User: What is the target?

Expert: It is a GyrI-like small molecule binding domain-containing protein from Glaciihabitans arcticus, possibly just one domain of it.

User: The target sequence is: MSMADLTLPVVAHRESEHYVGIAAKVAIADFGTETPKHFDELAAWAKDHGVQPGLEFIKYDVIDMAGVLSMVFCVVTESAVEGDDRVVAGVLPAGDYGTTTLTGTVDEVFDATAVLVGWAKERGVEWDAADTAEGHAFVSRIERYHTGPGENPEVVEIAIKTR

The starting nanobody, numbered sequentially along its chain, is: QVQLVESGGGLVQAGGSLRLSCAASGISFEFSVAAWYRQDPGKQRALVARIFATGSTDYDDSVKGRFTISRDNAKNTVHLQMNSLKPEDTAVYYCNALHALYLKSYWGQGTQVTVSS

Here is the predicted structure of the unmutated complex.
Amino acid sequence: MSMADLTLPVVAHRESEHYVGIAAKVAIADFGTETPKHFDELAAWAKDHGVQPGLEFIKYDVIDMAGVLSMVFCVVTESAVEGDDRVVAGVLPAGDYGTTTLTGTVDEVFDATAVLVGWAKERGVEWDAADTAEGHAFVSRIERYHTGPGENPEVVEIAIKTR
Amino acid sequence: QVQLVESGGGLVQAGGSLRLSCAASGISFEFSVAAWYRQDPGKQRALVARIFATGSTDYDDSVKGRFTISRDNAKNTVHLQMNSLKPEDTAVYYCNALHALYLKSYWGQGTQVTVSS
């Protein structure tokens, strides 16, 4: 059993958190090139606007079965920050989240998410999500990076808000 | 519209082999965790074998060394190679896919495997 690299899934209460981010529609095949591009752009924006960035995270808003994702590339902020034409501001809602933390590689994130989802299904946990005309929409589904660029192994916190 | 279609079931003598196949449309196995489950009368479906998006596999202890799950992403298919079959392997086998991004699970209609002594 190689579960040493994945924390046992739990449902845990999370407090609300402020963030700023760059919204984009990204095809799955483009994750490798688009992710660092958007985080670099957000870091430059934060510097230009005097915003102290916290941890980076990806927020998955809408998943289209055609493989196009509506995503927000985000950093946590300590307080509310005003966005602009380029950068959105928001709040991750407080509430219960199903969560697990992966120590490994980004290639393993999908498998770690599947473990969380399988665990949740066996316990009757329902995600705060809905089918829409644009795809499967999540109220709050995030992947938070606890390691800096170039660090190994990666530490990725996966959290999906429950109903 | 997602559809999983199983094939390859049937009647086989103990010690024989079968290869189950699952073809998907409307969903890609490349970004899915695929699995084979079995169902005995009056029981819940039980995991037999699972293949993760990374290629890692899990097997029920009763089939280790005898069954092999594999995925062909180019053909969008998943297979279960069943060797050294025993009468105890008799069941309806179901293909399952959990799409890692969509977080939805899909099932095939099932295929009967019958192993005679």

Where is the site?

Expert: The nanobody's CDR loops meet a target helix bearing Phe110, Asp111 and Ala114, and CDR3 also reaches strands bearing Ile63 and Arg141. All structures and binding outcomes here are computed predictions, not measurements. Each variant is compared with the baseline, the best design so far, and its replacements are kept only if it improves on that.

User: In CDR2, Phe52 rests against target Asp111. What does F52W do?

Expert: The variant is predicted to bind much better and becomes the baseline. Trp52 keeps Asp111 and reaches target Val115, so the larger ring probably buries more of the helix. Binder Tyr102 also gains hydrogen bonds to the target backbone.

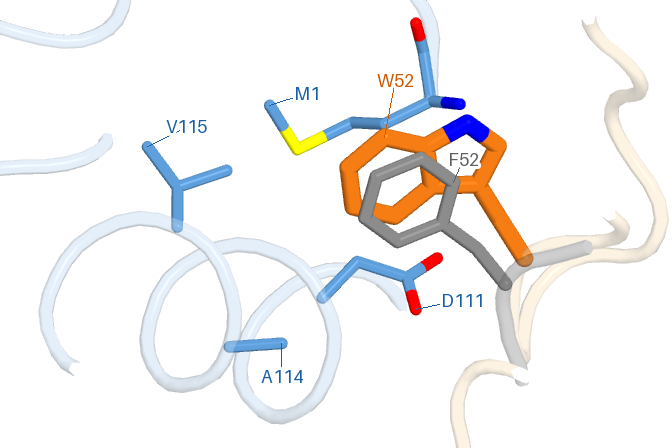
F52W beside target Asp111 and Val115, with the old side chain gray, the new one orange and target residues blue. Here and below, any dashes link polar atoms that lie close in one sampled model; the text goes by what most predictions agree on, which may be fewer bonds.

User: Thr54 touches target Glu108 and hydrogen-bonds to Asp111 through side chain and backbone. What about T54D?

Expert: It is predicted to bind much worse. Asp54 keeps the backbone bond but loses the hydroxyl's, and its negative charge is probably repelled by both acidic neighbors.

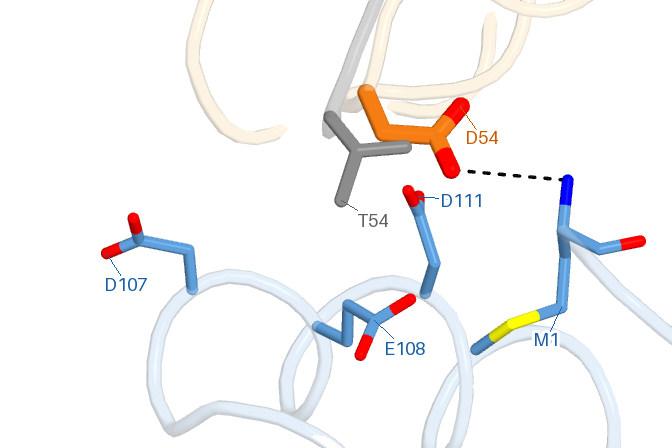
T54D near target Asp107, Glu108 and Asp111.

User: Trp52 covers target Asp111 and Val115, while CDR3's Lys104 forms a salt bridge with target Asp131. And W52R+K104Q?

Expert: This pair is predicted to bind much worse. No reliable binding arrangement emerges, so its contacts are unknown. Losing the ring's broad surface may matter, but the two replacements cannot be separated.

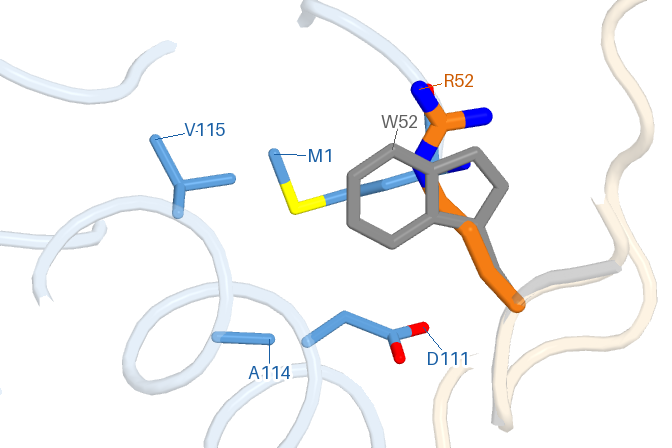
W52R, overlaid on the baseline's pose, near target Asp111 and Val115.

User: In CDR3, Leu98 contacts target Ala114 and Val117. Ala100 touches target Phe110 and Thr113, its backbone bonding to Arg141. How does L98T+A100L fare?

Expert: It is predicted to bind worse. Thr98 makes no lasting contact, while Leu100 keeps Phe110 and the backbone bond but trades Thr113 for Ala114. Lost hydrophobic packing at 98 or crowding at 100 could be responsible.

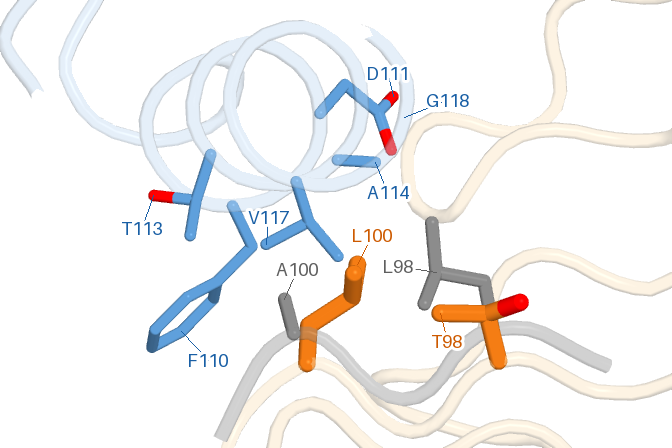
L98T+A100L against target Phe110, Thr113, Ala114 and Val117.

User: What if K104T alone replaces the lysine paired with target Asp131?

Expert: Predicted binding is about the same. Thr104 has no stable partner on the target, which suggests the salt bridge contributes little.

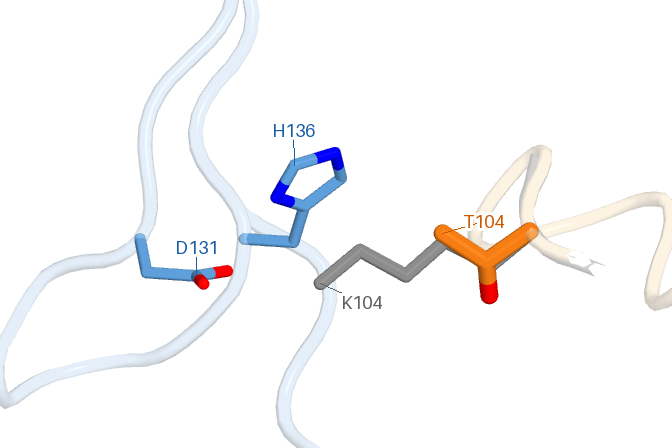
K104T near target Asp131 and His136.

User: CDR3's Tyr102 lies along target Ile63, Asp64 and Met65, hydrogen-bonding to the backbone of the last two. Lys104 pairs with target Asp131. What about Y102F+K104R?

Expert: The combination is predicted to bind worse. Phe102 keeps the packing without those hydrogen bonds, Arg104 keeps the salt bridge, and binder Leu103 loses target Ile160. Neither replacement can be singled out.

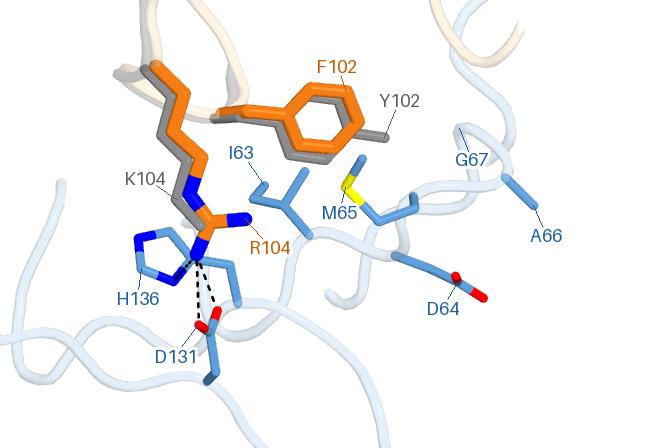
Y102F+K104R with target Ile63, Asp64, Met65 and Asp131.

User: CDR3's Leu103 sits among target Val117, Trp127, Phe138, Arg141 and Ile160, and Trp52 covers target Asp111 and Val115. What does W52R+L103Y do?

Expert: It is predicted to bind much worse, with no dependable pose. Both variants carrying Arg52 behave this way, casting suspicion on it, though tyrosine may also crowd the pocket.

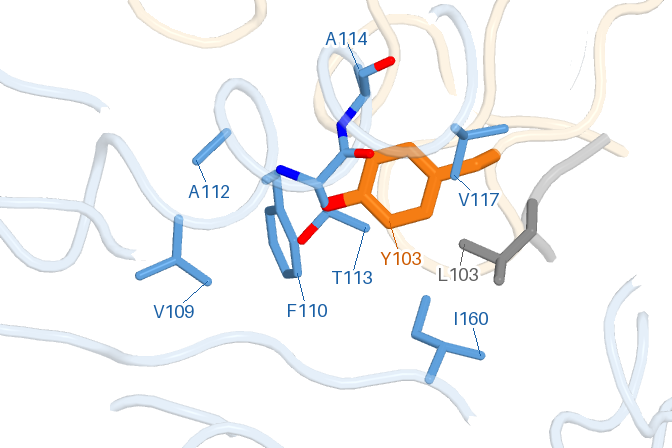
L103Y, overlaid on the baseline's pose, near target Thr113, Val117 and Ile160.

User: CDR2's Ser56 contacts target Met1, and CDR3's Ser105 grazes target Lys121. And S56V+S105G?

Expert: The prediction is essentially unchanged. Val56 only brushes Met1 and Gly105 has no lasting contact, so neither serine seems to contribute much.

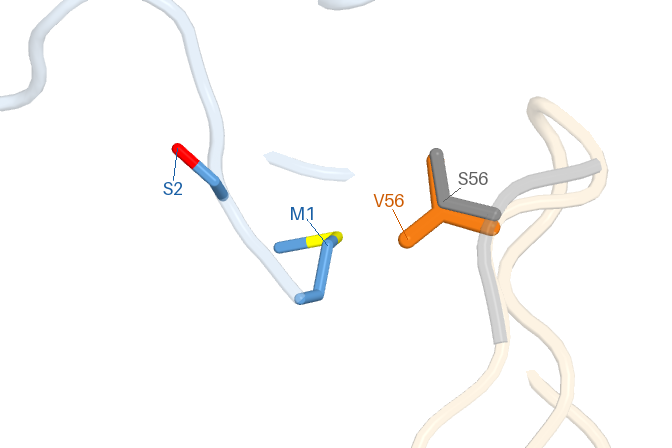
S56V beside target Met1 and Ser2.

User: Leu103 occupies the pocket around target Val117, Trp127 and Phe138. How does L103M fare?

Expert: It is predicted to bind about equally well. Met103 keeps all of leucine's partners, probably because it is similarly sized and hydrophobic. Binder Tyr102 trades its bonds to target Asp64 and Met65 for one to His136.

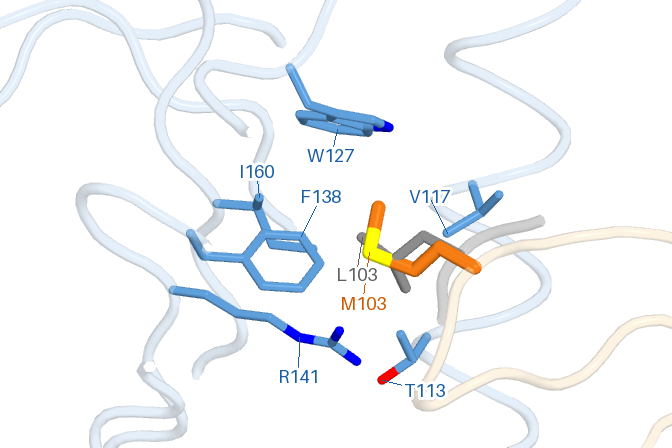
L103M among target Val117, Trp127, Phe138, Arg141 and Ile160.

User: And L103F, replacing that same pocket leucine?

Expert: This variant is predicted to bind worse. Phe103 keeps the same partners and adds target Thr113, but binder Val33 loses target Ala114. The rigid ring may fit less comfortably than a flexible aliphatic chain.

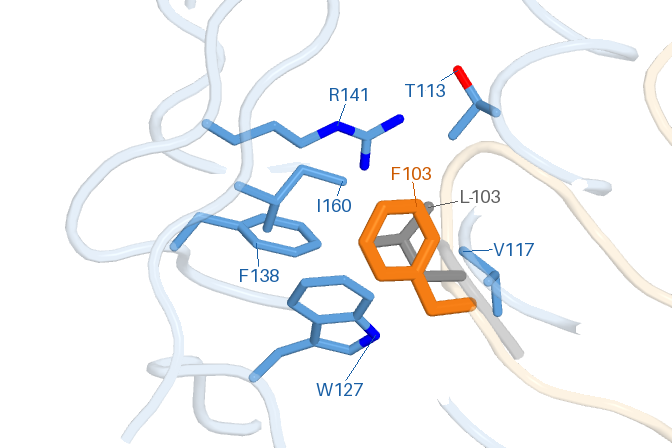
L103F among target Thr113, Val117, Trp127, Phe138 and Ile160.

User: Ala100 touches target Phe110 and Thr113 and bonds to Arg141 through its backbone. What does A100V do?

Expert: There is little predicted change. Val100 keeps Phe110 and the backbone bond but loses Thr113, so the extra bulk seems merely tolerated.

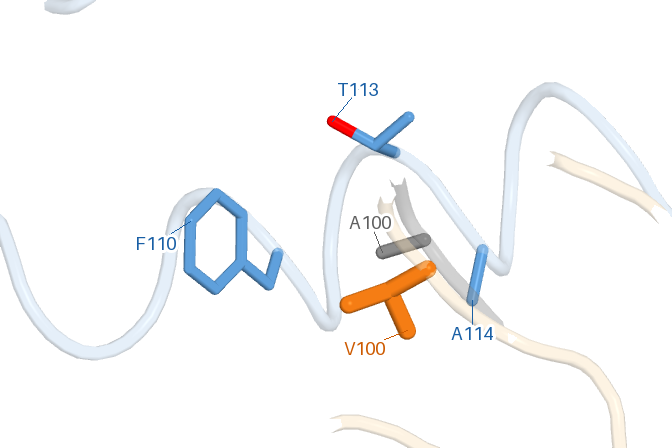
A100V beside target Phe110, Thr113 and Ala114.

User: Ser105 only just reaches target Lys121. What about S105E?

Expert: It is predicted to bind better, and Glu105 joins Trp52 in the baseline. Glutamate lies against Lys121 and forms a salt bridge, so its length and opposite charge probably turn a marginal contact into a useful one.

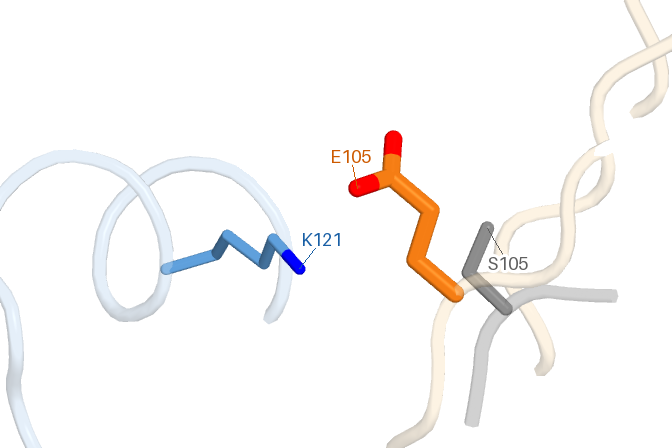
S105E beside target Lys121.

User: CDR1's Val33 touches target Ala114. Tyr102 contacts target Ile63, Asp64, Met65 and His136, hydrogen-bonding to Asp64 and His136. How does V33K+Y102Q fare?

Expert: Together they are predicted to bind worse. Lys33 still touches Ala114, but Gln102 retains only Met65. Losing the aromatic surface is a plausible cause, although lysine's charge beside a nonpolar patch could also contribute.

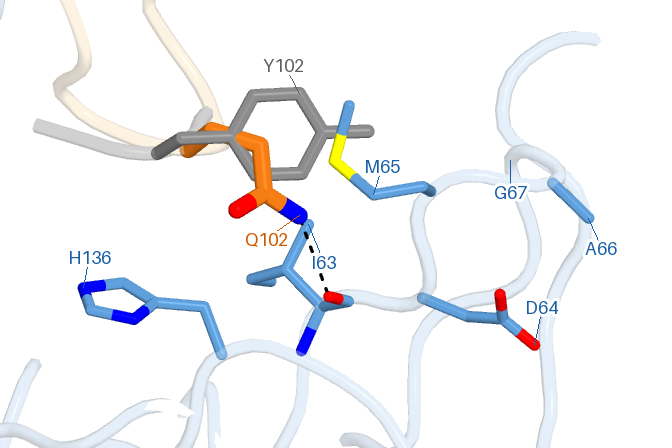
Y102Q near target Ile63, Asp64, Met65 and His136.

User: CDR3's Leu101 nestles against target Ile63 and Phe110, with a backbone bond to Arg141. And L101Y?

Expert: It is predicted to bind much worse. Tyr101 keeps those contacts and adds the target's Ile28, Phe31, Tyr60 and Leu69, but binder Val33, Ala100 and Tyr102 each lose an interaction. A large ring with a polar tip may unsettle the loop in this hydrophobic pocket.

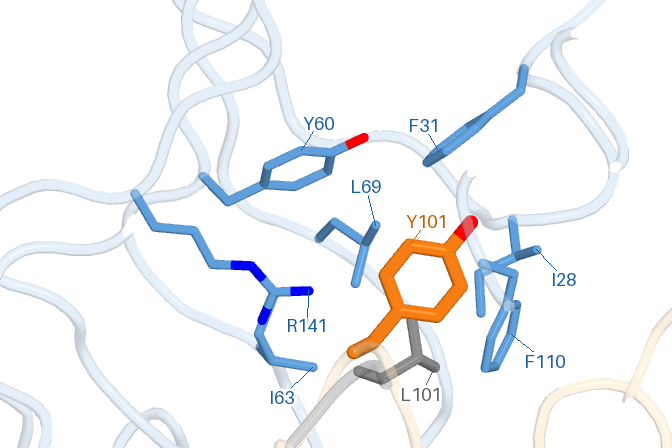
L101Y among target Ile28, Phe31, Tyr60, Ile63, Leu69 and Phe110.

User: What about L101I, replacing that leucine between target Ile63 and Phe110?

Expert: The isomer is predicted to bind worse. Ile101 keeps leucine's contacts and adds target Ile28 and Leu69, while binder Ala100, Tyr102 and Leu103 each lose an interaction. Size is unchanged, so branching nearer the backbone may be the problem.

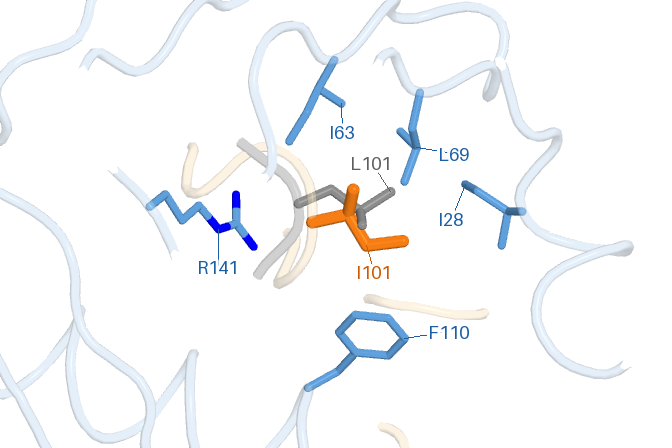
L101I among target Ile28, Ile63, Leu69 and Phe110.

User: CDR2's Ala53 makes only a backbone bond to target Asp111. Ala100 touches target Phe110 and Thr113 and bonds to Arg141. What does A53I+A100V do?

Expert: This variant is predicted to bind better and becomes the baseline. Both backbone bonds persist, Ile53 reaches Phe110, and Val100 contacts Phe110 and target Ala114. Since A100V alone is neutral on an earlier baseline, Ile53's added packing is the likelier cause, though the two may cooperate.

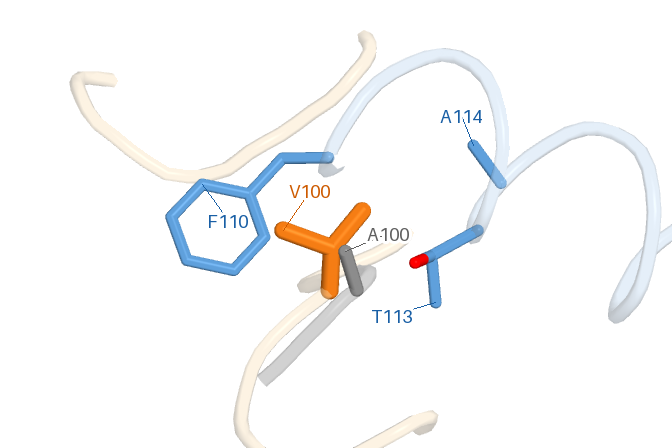
A100V against target Phe110, Thr113 and Ala114.

User: Tyr102 now contacts target Ile63 and Met65 and hydrogen-bonds to the backbone of Asp64. What about Y102F alone?

Expert: Predicted binding stays about level. Phe102 loses that bond but lies against Ile63, Asp64, Met65 and His136 of the target, with a backbone bond to His136. The hydroxyl appears dispensable here, so the result for Y102F+K104R may reflect Arg104 or the different baseline.

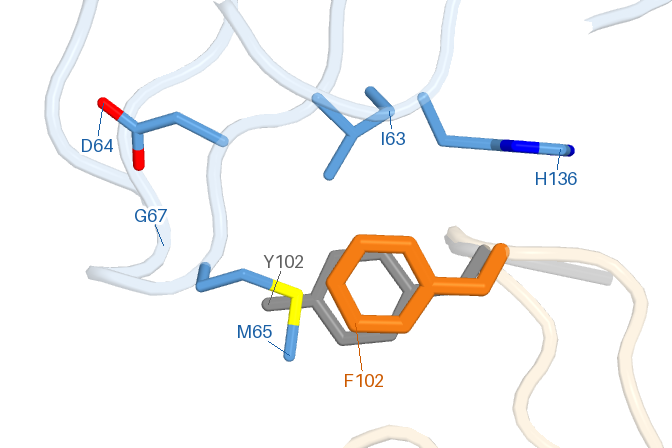
Y102F beside target Ile63, Asp64, Met65 and His136.

User: Which design is best overall?

Expert: The one carrying F52W+A53I+A100V+S105E, which is predicted to bind much better than the starting nanobody, with a confidently modeled interface.

Its sequence is: QVQLVESGGGLVQAGGSLRLSCAASGISFEFSVAAWYRQDPGKQRALVARIWITGSTDYDDSVKGRFTISRDNAKNTVHLQMNSLKPEDTAVYYCNALHVLYLKEYWGQGTQVTVSS

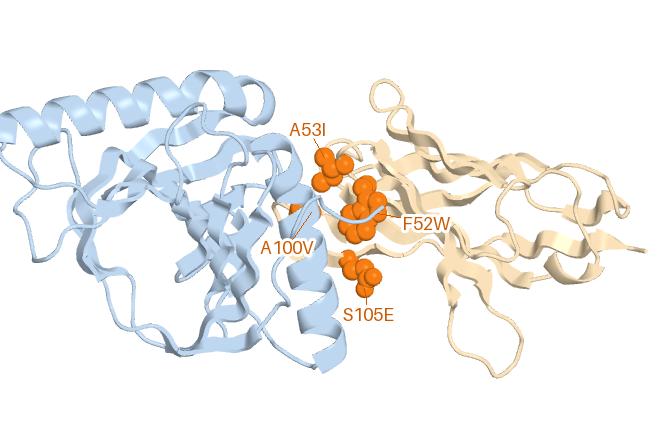
The whole final complex, with the target pale blue, the binder pale orange and side chains differing from the start as orange spheres.

User: What does this target want from a binder?

Expert: The predictions favor hydrophobic cover for the target helix: tryptophan at binder position 52 over Asp111 and Val115, isoleucine at 53 with valine at 100 against Phe110, and probably leucine at 98 over Ala114 and Val117. In the target's pockets they favor leucine at 101, leucine or methionine at 103, and an aromatic ring at 102 alongside Ile63 and Met65.

Among polar contacts, they favor threonine at 54 bonding to target Asp111 and glutamate at 105 pairing with target Lys121. The backbone bonds from 53 and 54 to Asp111, and from 100 and 101 to target Arg141, persist in the best design, while positions 56 and 104 appear more forgiving.

They disfavor a negative charge at 54, aromatic rings at 101 or 103, isoleucine at 101 and probably arginine at 52. In these pockets, touching more target residues appears to count for less than a suitable shape.